A minibinder series against an Acinetobacter type I secretion domain

The target is a type I secretion C-terminal target domain protein from the Acinetobacter calcoaceticus/baumannii complex, or one domain of it. Its site combines hydrophobic patches on a helix and several strands with acidic loops.

Target sequence: MYVVCLSPVWDKAQIEQHIAEPVFGTTGNDVIETNIPNQSYSYILGDGADTVVFNILDNTDNLGGNVKTEWTDFNLVENDKIDFSQLLINDSGDLQDYITVKDTEAGLIISVDRDGSSQSTYHSQELILLTGKHYTLEDLMASNAFIH

Starting minibinder, 91 residues: SLYELLKEWQYKMKIIEALYQAYKNGKKSDFNRAEKIIKEAREEVSEELGDVGMDILETIRNDPKNKKLINKKLKKFAAEVQASYNKLKAR

The predicted pose of the binder on its target:
Amino acid sequence: MYVVCLSPVWDKAQIEQHIAEPVFGTTGNDVIETNIPNQSYSYILGDGADTVVFNILDNTDNLGGNVKTEWTDFNLVENDKIDFSQLLINDSGDLQDYITVKDTEAGLIISVDRDGSSQSTYHSQELILLTGKHYTLEDLMASNAFIH
Amino acid sequence: SLYELLKEWQYKMKIIEALYQAYKNGKKSDFNRAEKIIKEAREEVSEELGDVGMDILETIRNDPKNKKLINKKLKKFAAEVQASYNKLKAR
């Protein structure tokens, strides 16, 4: 979304490659599954306790074809959740081995290492931006924001 | 032109994202950001887009507990955002 620069030389295919697909939720509790590998989304899910599920298992990259995406209206108060359970390999139950957060001006970037910091097959990769949010990992864990 | 369609869709996306932020968080900074984006859209795309954006923003500001009305307006605008995306995709 942010990088859709107004370039007079971009053709239709280049524009489609660089624009994130919008996903709108309902006023209820939504469960949104990622369905297309290597597709970026912009989630605007509305009211309710919503869940975004990362379940693509294509192993063409460190995230199985899940690319960094944006959740623009994530809210812990509404009990929104991120489901990594399908991505994690040999989950020890200690989430700190698999998830890191980076607090940026744009918001909170959450990264996933599918097999954890003790393994070297996969590496930590940015998975989702919580736009405009500045939570700590501790805040997210205390609120049970992760399904793993 | 494709350029004009892209710019229209970009501003519609920026507006609806900002409106949801103002609606869900309700902070003064969220309203200021939304208003700035809507004013830019008025100049860069159309007065009609600016008017639609400001109508929704003022509904959120002045009647924040009327969730039914707010969500009706947001859903209607979301359909316009989706339509603009579909036009880009179809070209």

The binder met this site mainly through helices 1 and 4. Structures and outcomes alike were computed rather than measured, by comparing predicted interfaces. Each trial altered the baseline, the best design up to that point.

1. The modeled complex suggested that Asn71→Lys with Tyr85→Ile greatly loosened binding. On helix 4, Asn71 had touched target Thr27 and hydrogen-bonded to target Asp47, while Tyr85 lay against target Ile19, Glu21 and Pro22. The variant could not be placed reliably on the target, and the two effects could not be separated.

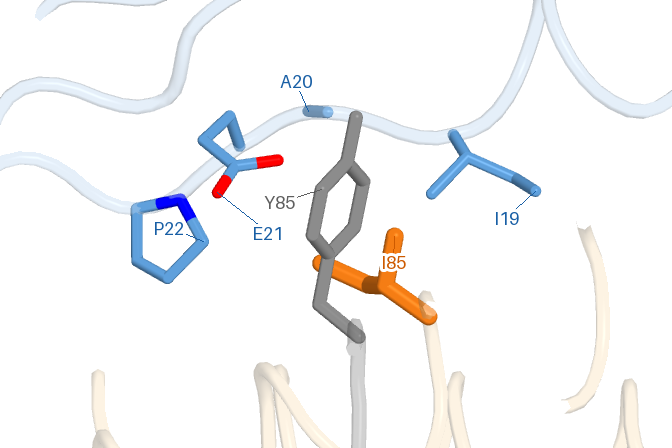
Tyr85→Ile near target Ile19, Glu21 and Pro22, with the old side chain gray, the new one orange and target residues blue. Throughout, dashed lines are the polar contacts of just the one model drawn; only those that persist from model to model count as bonds in the text.

2. Predicted binding with Tyr3→Phe and Asp63→Tyr worsened sharply. Neither Tyr3 in helix 1 nor Asp63 in a loop had made steady contact with the target, so the contacts did not explain why the pose became uncertain.

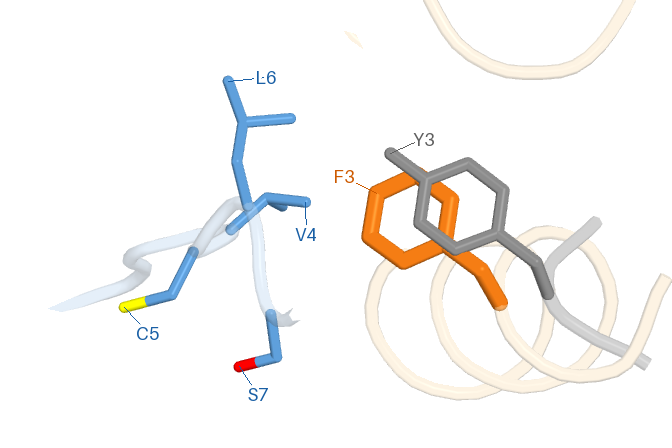
Tyr3→Phe near target Val4, Cys5, Leu6 and Ser7.

3. Val81→Leu was, by prediction, a severe impairment. Val81 on helix 4 had rested against target Phe24, and the variant had no dependable pose. Leucine is also hydrophobic, but its longer reach may have crowded the ring.

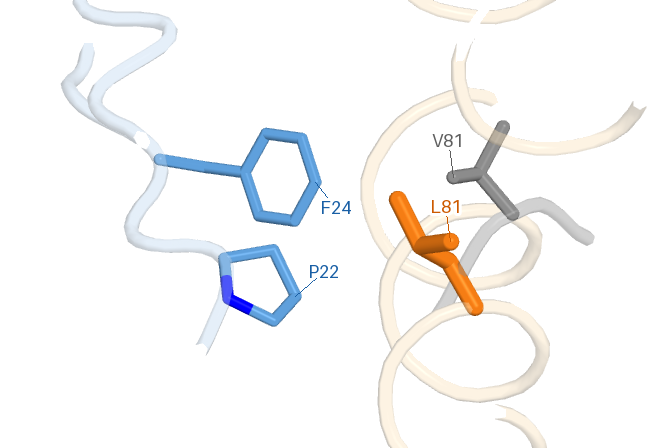
Val81→Leu near target Pro22 and Phe24.

4. Introducing Ile16→Leu and Lys89→Ile was expected to lower binding greatly. Ile16 on helix 1 had contacted target Phe24, and the backbone of Lys89 on helix 4 had hydrogen-bonded to target Lys12. No convincing complex emerged, and either substitution could have been responsible.

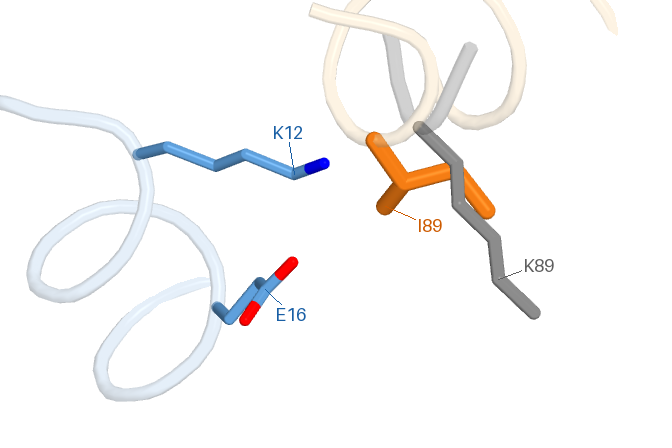
Lys89→Ile near target Lys12 and Glu16.

5. The variant with Ile16→Leu and Asn71→Arg showed a large predicted loss of affinity. It replaced side chains facing target Phe24, Thr27 and Asp47, and its placement was uncertain. The branching of Ile16 may matter, but leucine was never tested there alone.

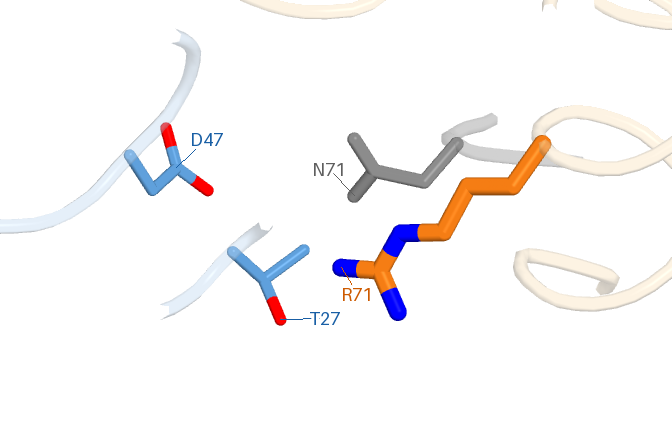
Asn71→Arg near target Thr27 and Asp47.

6. Modeling suggested that Gln10→Ala with Asn71→Trp loosened binding drastically. Gln10 on helix 1 had only grazed target Leu6. Tryptophan may have been too bulky beside target Thr27 and Asp47, although there was no trustworthy pose or single substitution to confirm this.

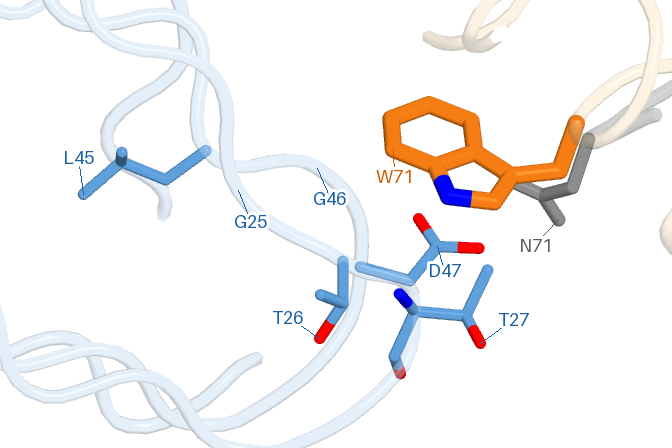
Asn71→Trp near target Gly25 to Thr27 and Leu45 to Asp47.

7. Computed binding with Tyr85→Asp became far worse. The tyrosine ring had covered target Ile19, Glu21 and Pro22, and without it the binder found no clear placement. A short, negative side chain probably suited neither the hydrophobic surface nor the nearby glutamate. The starting design was still the baseline.

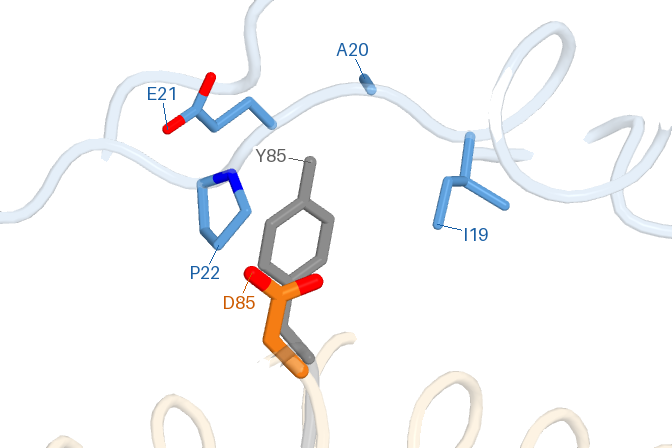
Tyr85→Asp near target Ile19, Glu21 and Pro22, with the variant superimposed on the earlier design's pose.

8. Trp9→Phe with Gln10→Val was a probable improvement in the model. On helix 1, Phe9 kept tryptophan's contact with target Ile19 and added target Pro22, while Val10 made no steady contact in place of glutamine's marginal one. The smaller ring may have seated better, though its contribution was not isolated. Both substitutions entered the baseline.

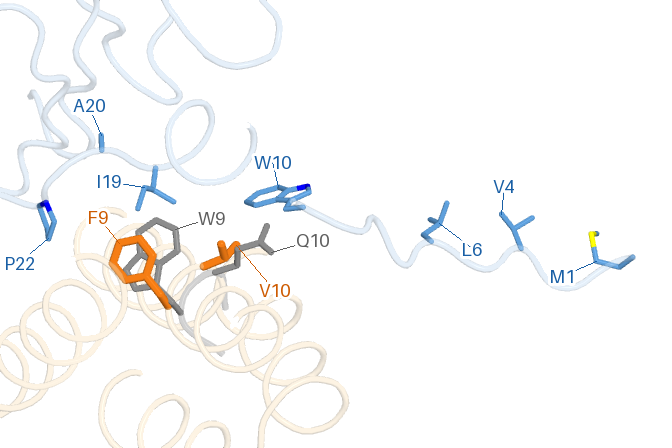
Trp9→Phe and Gln10→Val near target Leu6, Trp10, Ile19 and Pro22.

9. Introducing Tyr23→His was predicted to lower binding. Tyr23 on helix 1 had leaned against target Asp47 and hydrogen-bonded to it, whereas histidine, perhaps too short, made no steady contact. Binder Tyr85 gained contact with target Ala20, but binder Glu17 and Lys24 lost their hydrogen bonds to target Ser42 and Gly46, respectively. Tyrosine was retained.

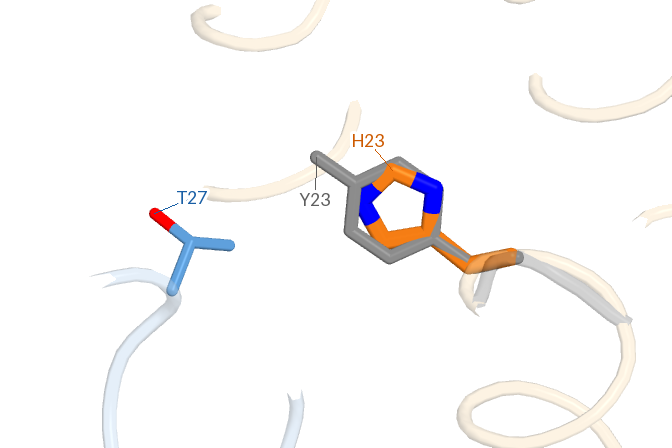
Tyr23→His near target Thr27, with the old binder superimposed on the new pose.

10. The variant with Asn71→Leu and Ala78→Thr lost predicted affinity. Asn71 had sat against target Thr27, but leucine only brushed that residue and target Asp47. Thr78 on helix 4 kept alanine's contact with target Phe24, while binder Ile16 lost its hold on the same ring, possibly through crowding. Neither substitution was kept.

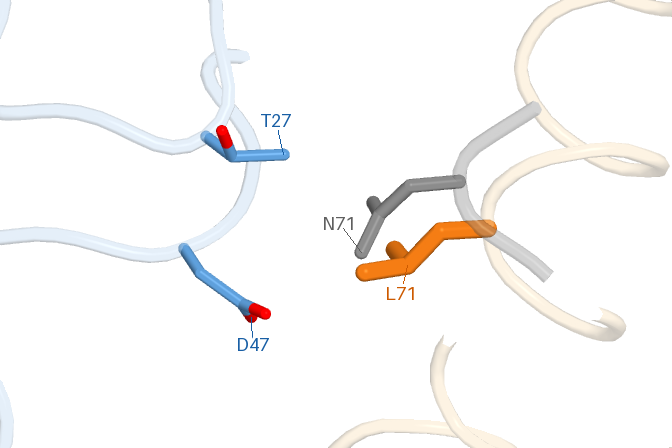
Asn71→Leu near target Thr27 and Asp47.

11. The model suggested that Phe9→Leu loosened binding greatly. Phe9 had spanned target Ile19 and Pro22, and leucine gave no reliable pose. Since both tryptophan and phenylalanine had supported a complex, this patch seemed to prefer a broad aromatic face. Phe9 stayed.

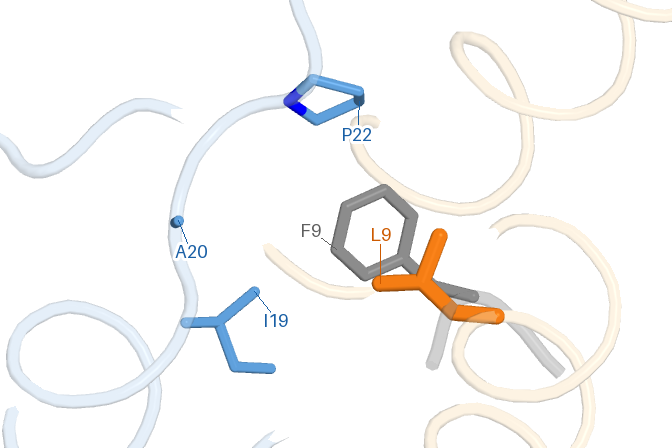
Phe9→Leu near target Ile19, Ala20 and Pro22.

12. Predicted binding with Lys75→Gln improved. Lys75 on helix 4 had made no steady contact, whereas glutamine lightly touched target Gly25, Thr26 and Thr27. Elsewhere, binder Glu17 lost contact with target Ile44. These small shifts did not clearly explain the gain. Gln75 joined the baseline.

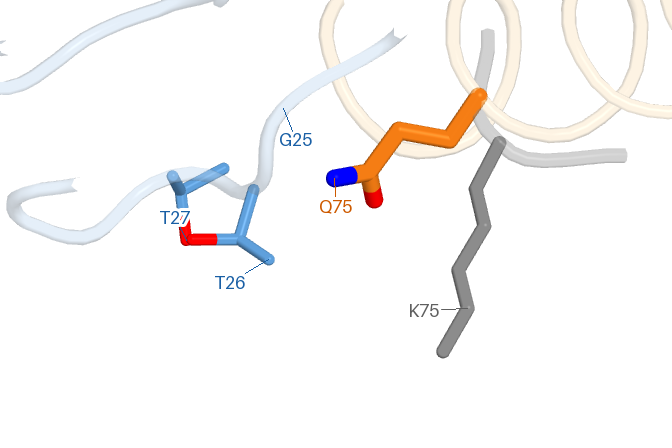
Lys75→Gln near target Gly25, Thr26 and Thr27.

13. Tyr23→Phe was computed to be a major impairment. Without its hydroxyl, the ring lost target Asp47 and lay against target Thr27. Binder Gln21 and Lys24 lost hydrogen bonds to the target backbone, although binder Tyr20 gained one and Tyr85 reached target Ala20. Together with the histidine result, this suggested that the bond to Asp47 helped position helix 1. The baseline was unchanged.

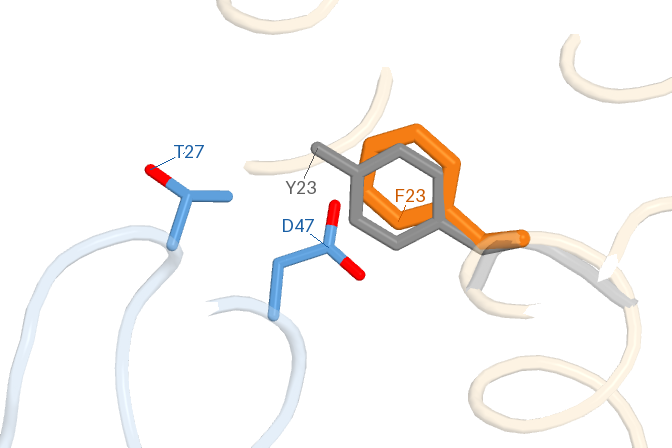
Tyr23→Phe near target Thr27 and Asp47, with the old binder superimposed on the new pose.

14. Introducing Arg91→Gln was expected to raise binding. The binder's last residue only skimmed target Lys12 before and after, and binder Leu88 lost contact with target Ile19. Removing a positive charge near the lysine may have helped, but the contacts gave no clear reason. Gln91 was carried forward.

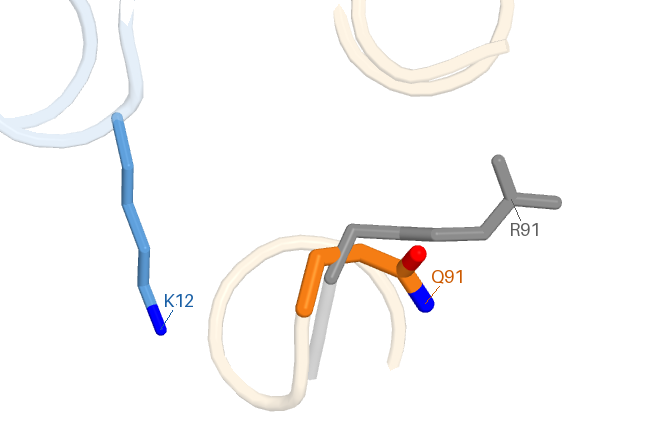
Arg91→Gln near target Lys12.

15. The variant with Glu17→Ile and Val52→Arg gained predicted affinity. Glu17 on helix 1 had touched target Thr72 while holding its negative charge near target Glu70. Isoleucine removed that likely repulsion, kept the threonine contact and reached target Ile44, and binder Lys24 gained a salt bridge to target Asp80. Position 52 on helix 3 made no steady contact in either form, but a contribution could not be excluded. Both substitutions were kept.

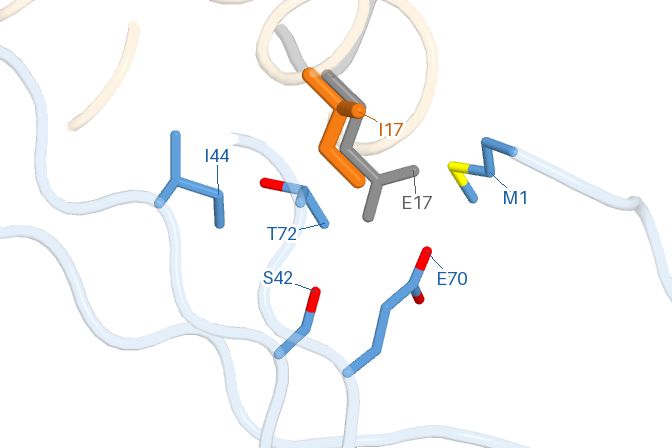
Glu17→Ile near target Ile44, Glu70 and Thr72.

16. The modeled complex suggested that Leu6→Met with Ile17→Gln left binding about the same. On helix 1, Met6 preserved the contacts with target Leu6, Trp10 and Ile15. Gln17 exchanged contact with target Ile44 for hydrogen bonds to target Ser42, Glu70 and Thr72, while binder Lys24 lost its salt bridge to target Asp80. Gains and losses may have balanced, and the baseline stood.

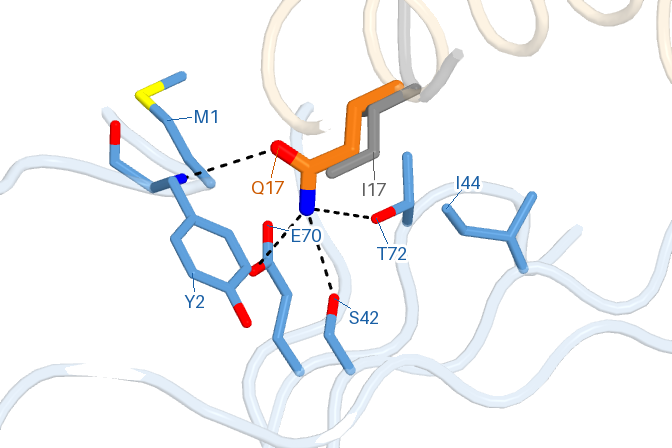
Ile17→Gln near target Ser42, Ile44, Glu70 and Thr72.

The best design came from trial 15 and carried Trp9→Phe, Gln10→Val, Glu17→Ile, Val52→Arg, Lys75→Gln and Arg91→Gln. It had a confidently modeled interface and was predicted to bind far better than the start.

Final sequence: SLYELLKEFVYKMKIIIALYQAYKNGKKSDFNRAEKIIKEAREEVSEELGDRGMDILETIRNDPKNKKLINKKLQKFAAEVQASYNKLKAQ

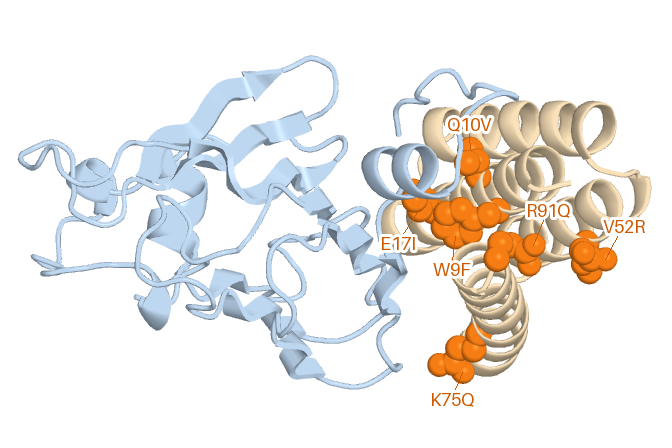
The final complex, with the target pale blue, the binder pale orange and side chains that differ from the start as orange spheres.

The predictions favor a binder that covers the hydrophobic patches with closely fitted side chains. Target Ile19 and Pro22 take aromatic rings at binder positions 9 and 85, while target Phe24 is met by binder Ile16, Ala78 and Val81. The acidic loops take polar partners. Binder Tyr23 and Asn71 hydrogen-bond to target Asp47, and binder Lys24, never itself varied, forms salt bridges with target Asp73, Glu78 and Asp80. An uncharged residue, isoleucine or glutamine, appears to suit binder position 17, and glutamine is preferred to the original positive residues at 75 and 91.

The predictions argue against leucine at binder positions 9 or 81, aspartate at 85, and losing the tyrosine hydroxyl at 23. Replacing Ile16 or enlarging Asn71 also looks risky, although that evidence comes only from paired substitutions.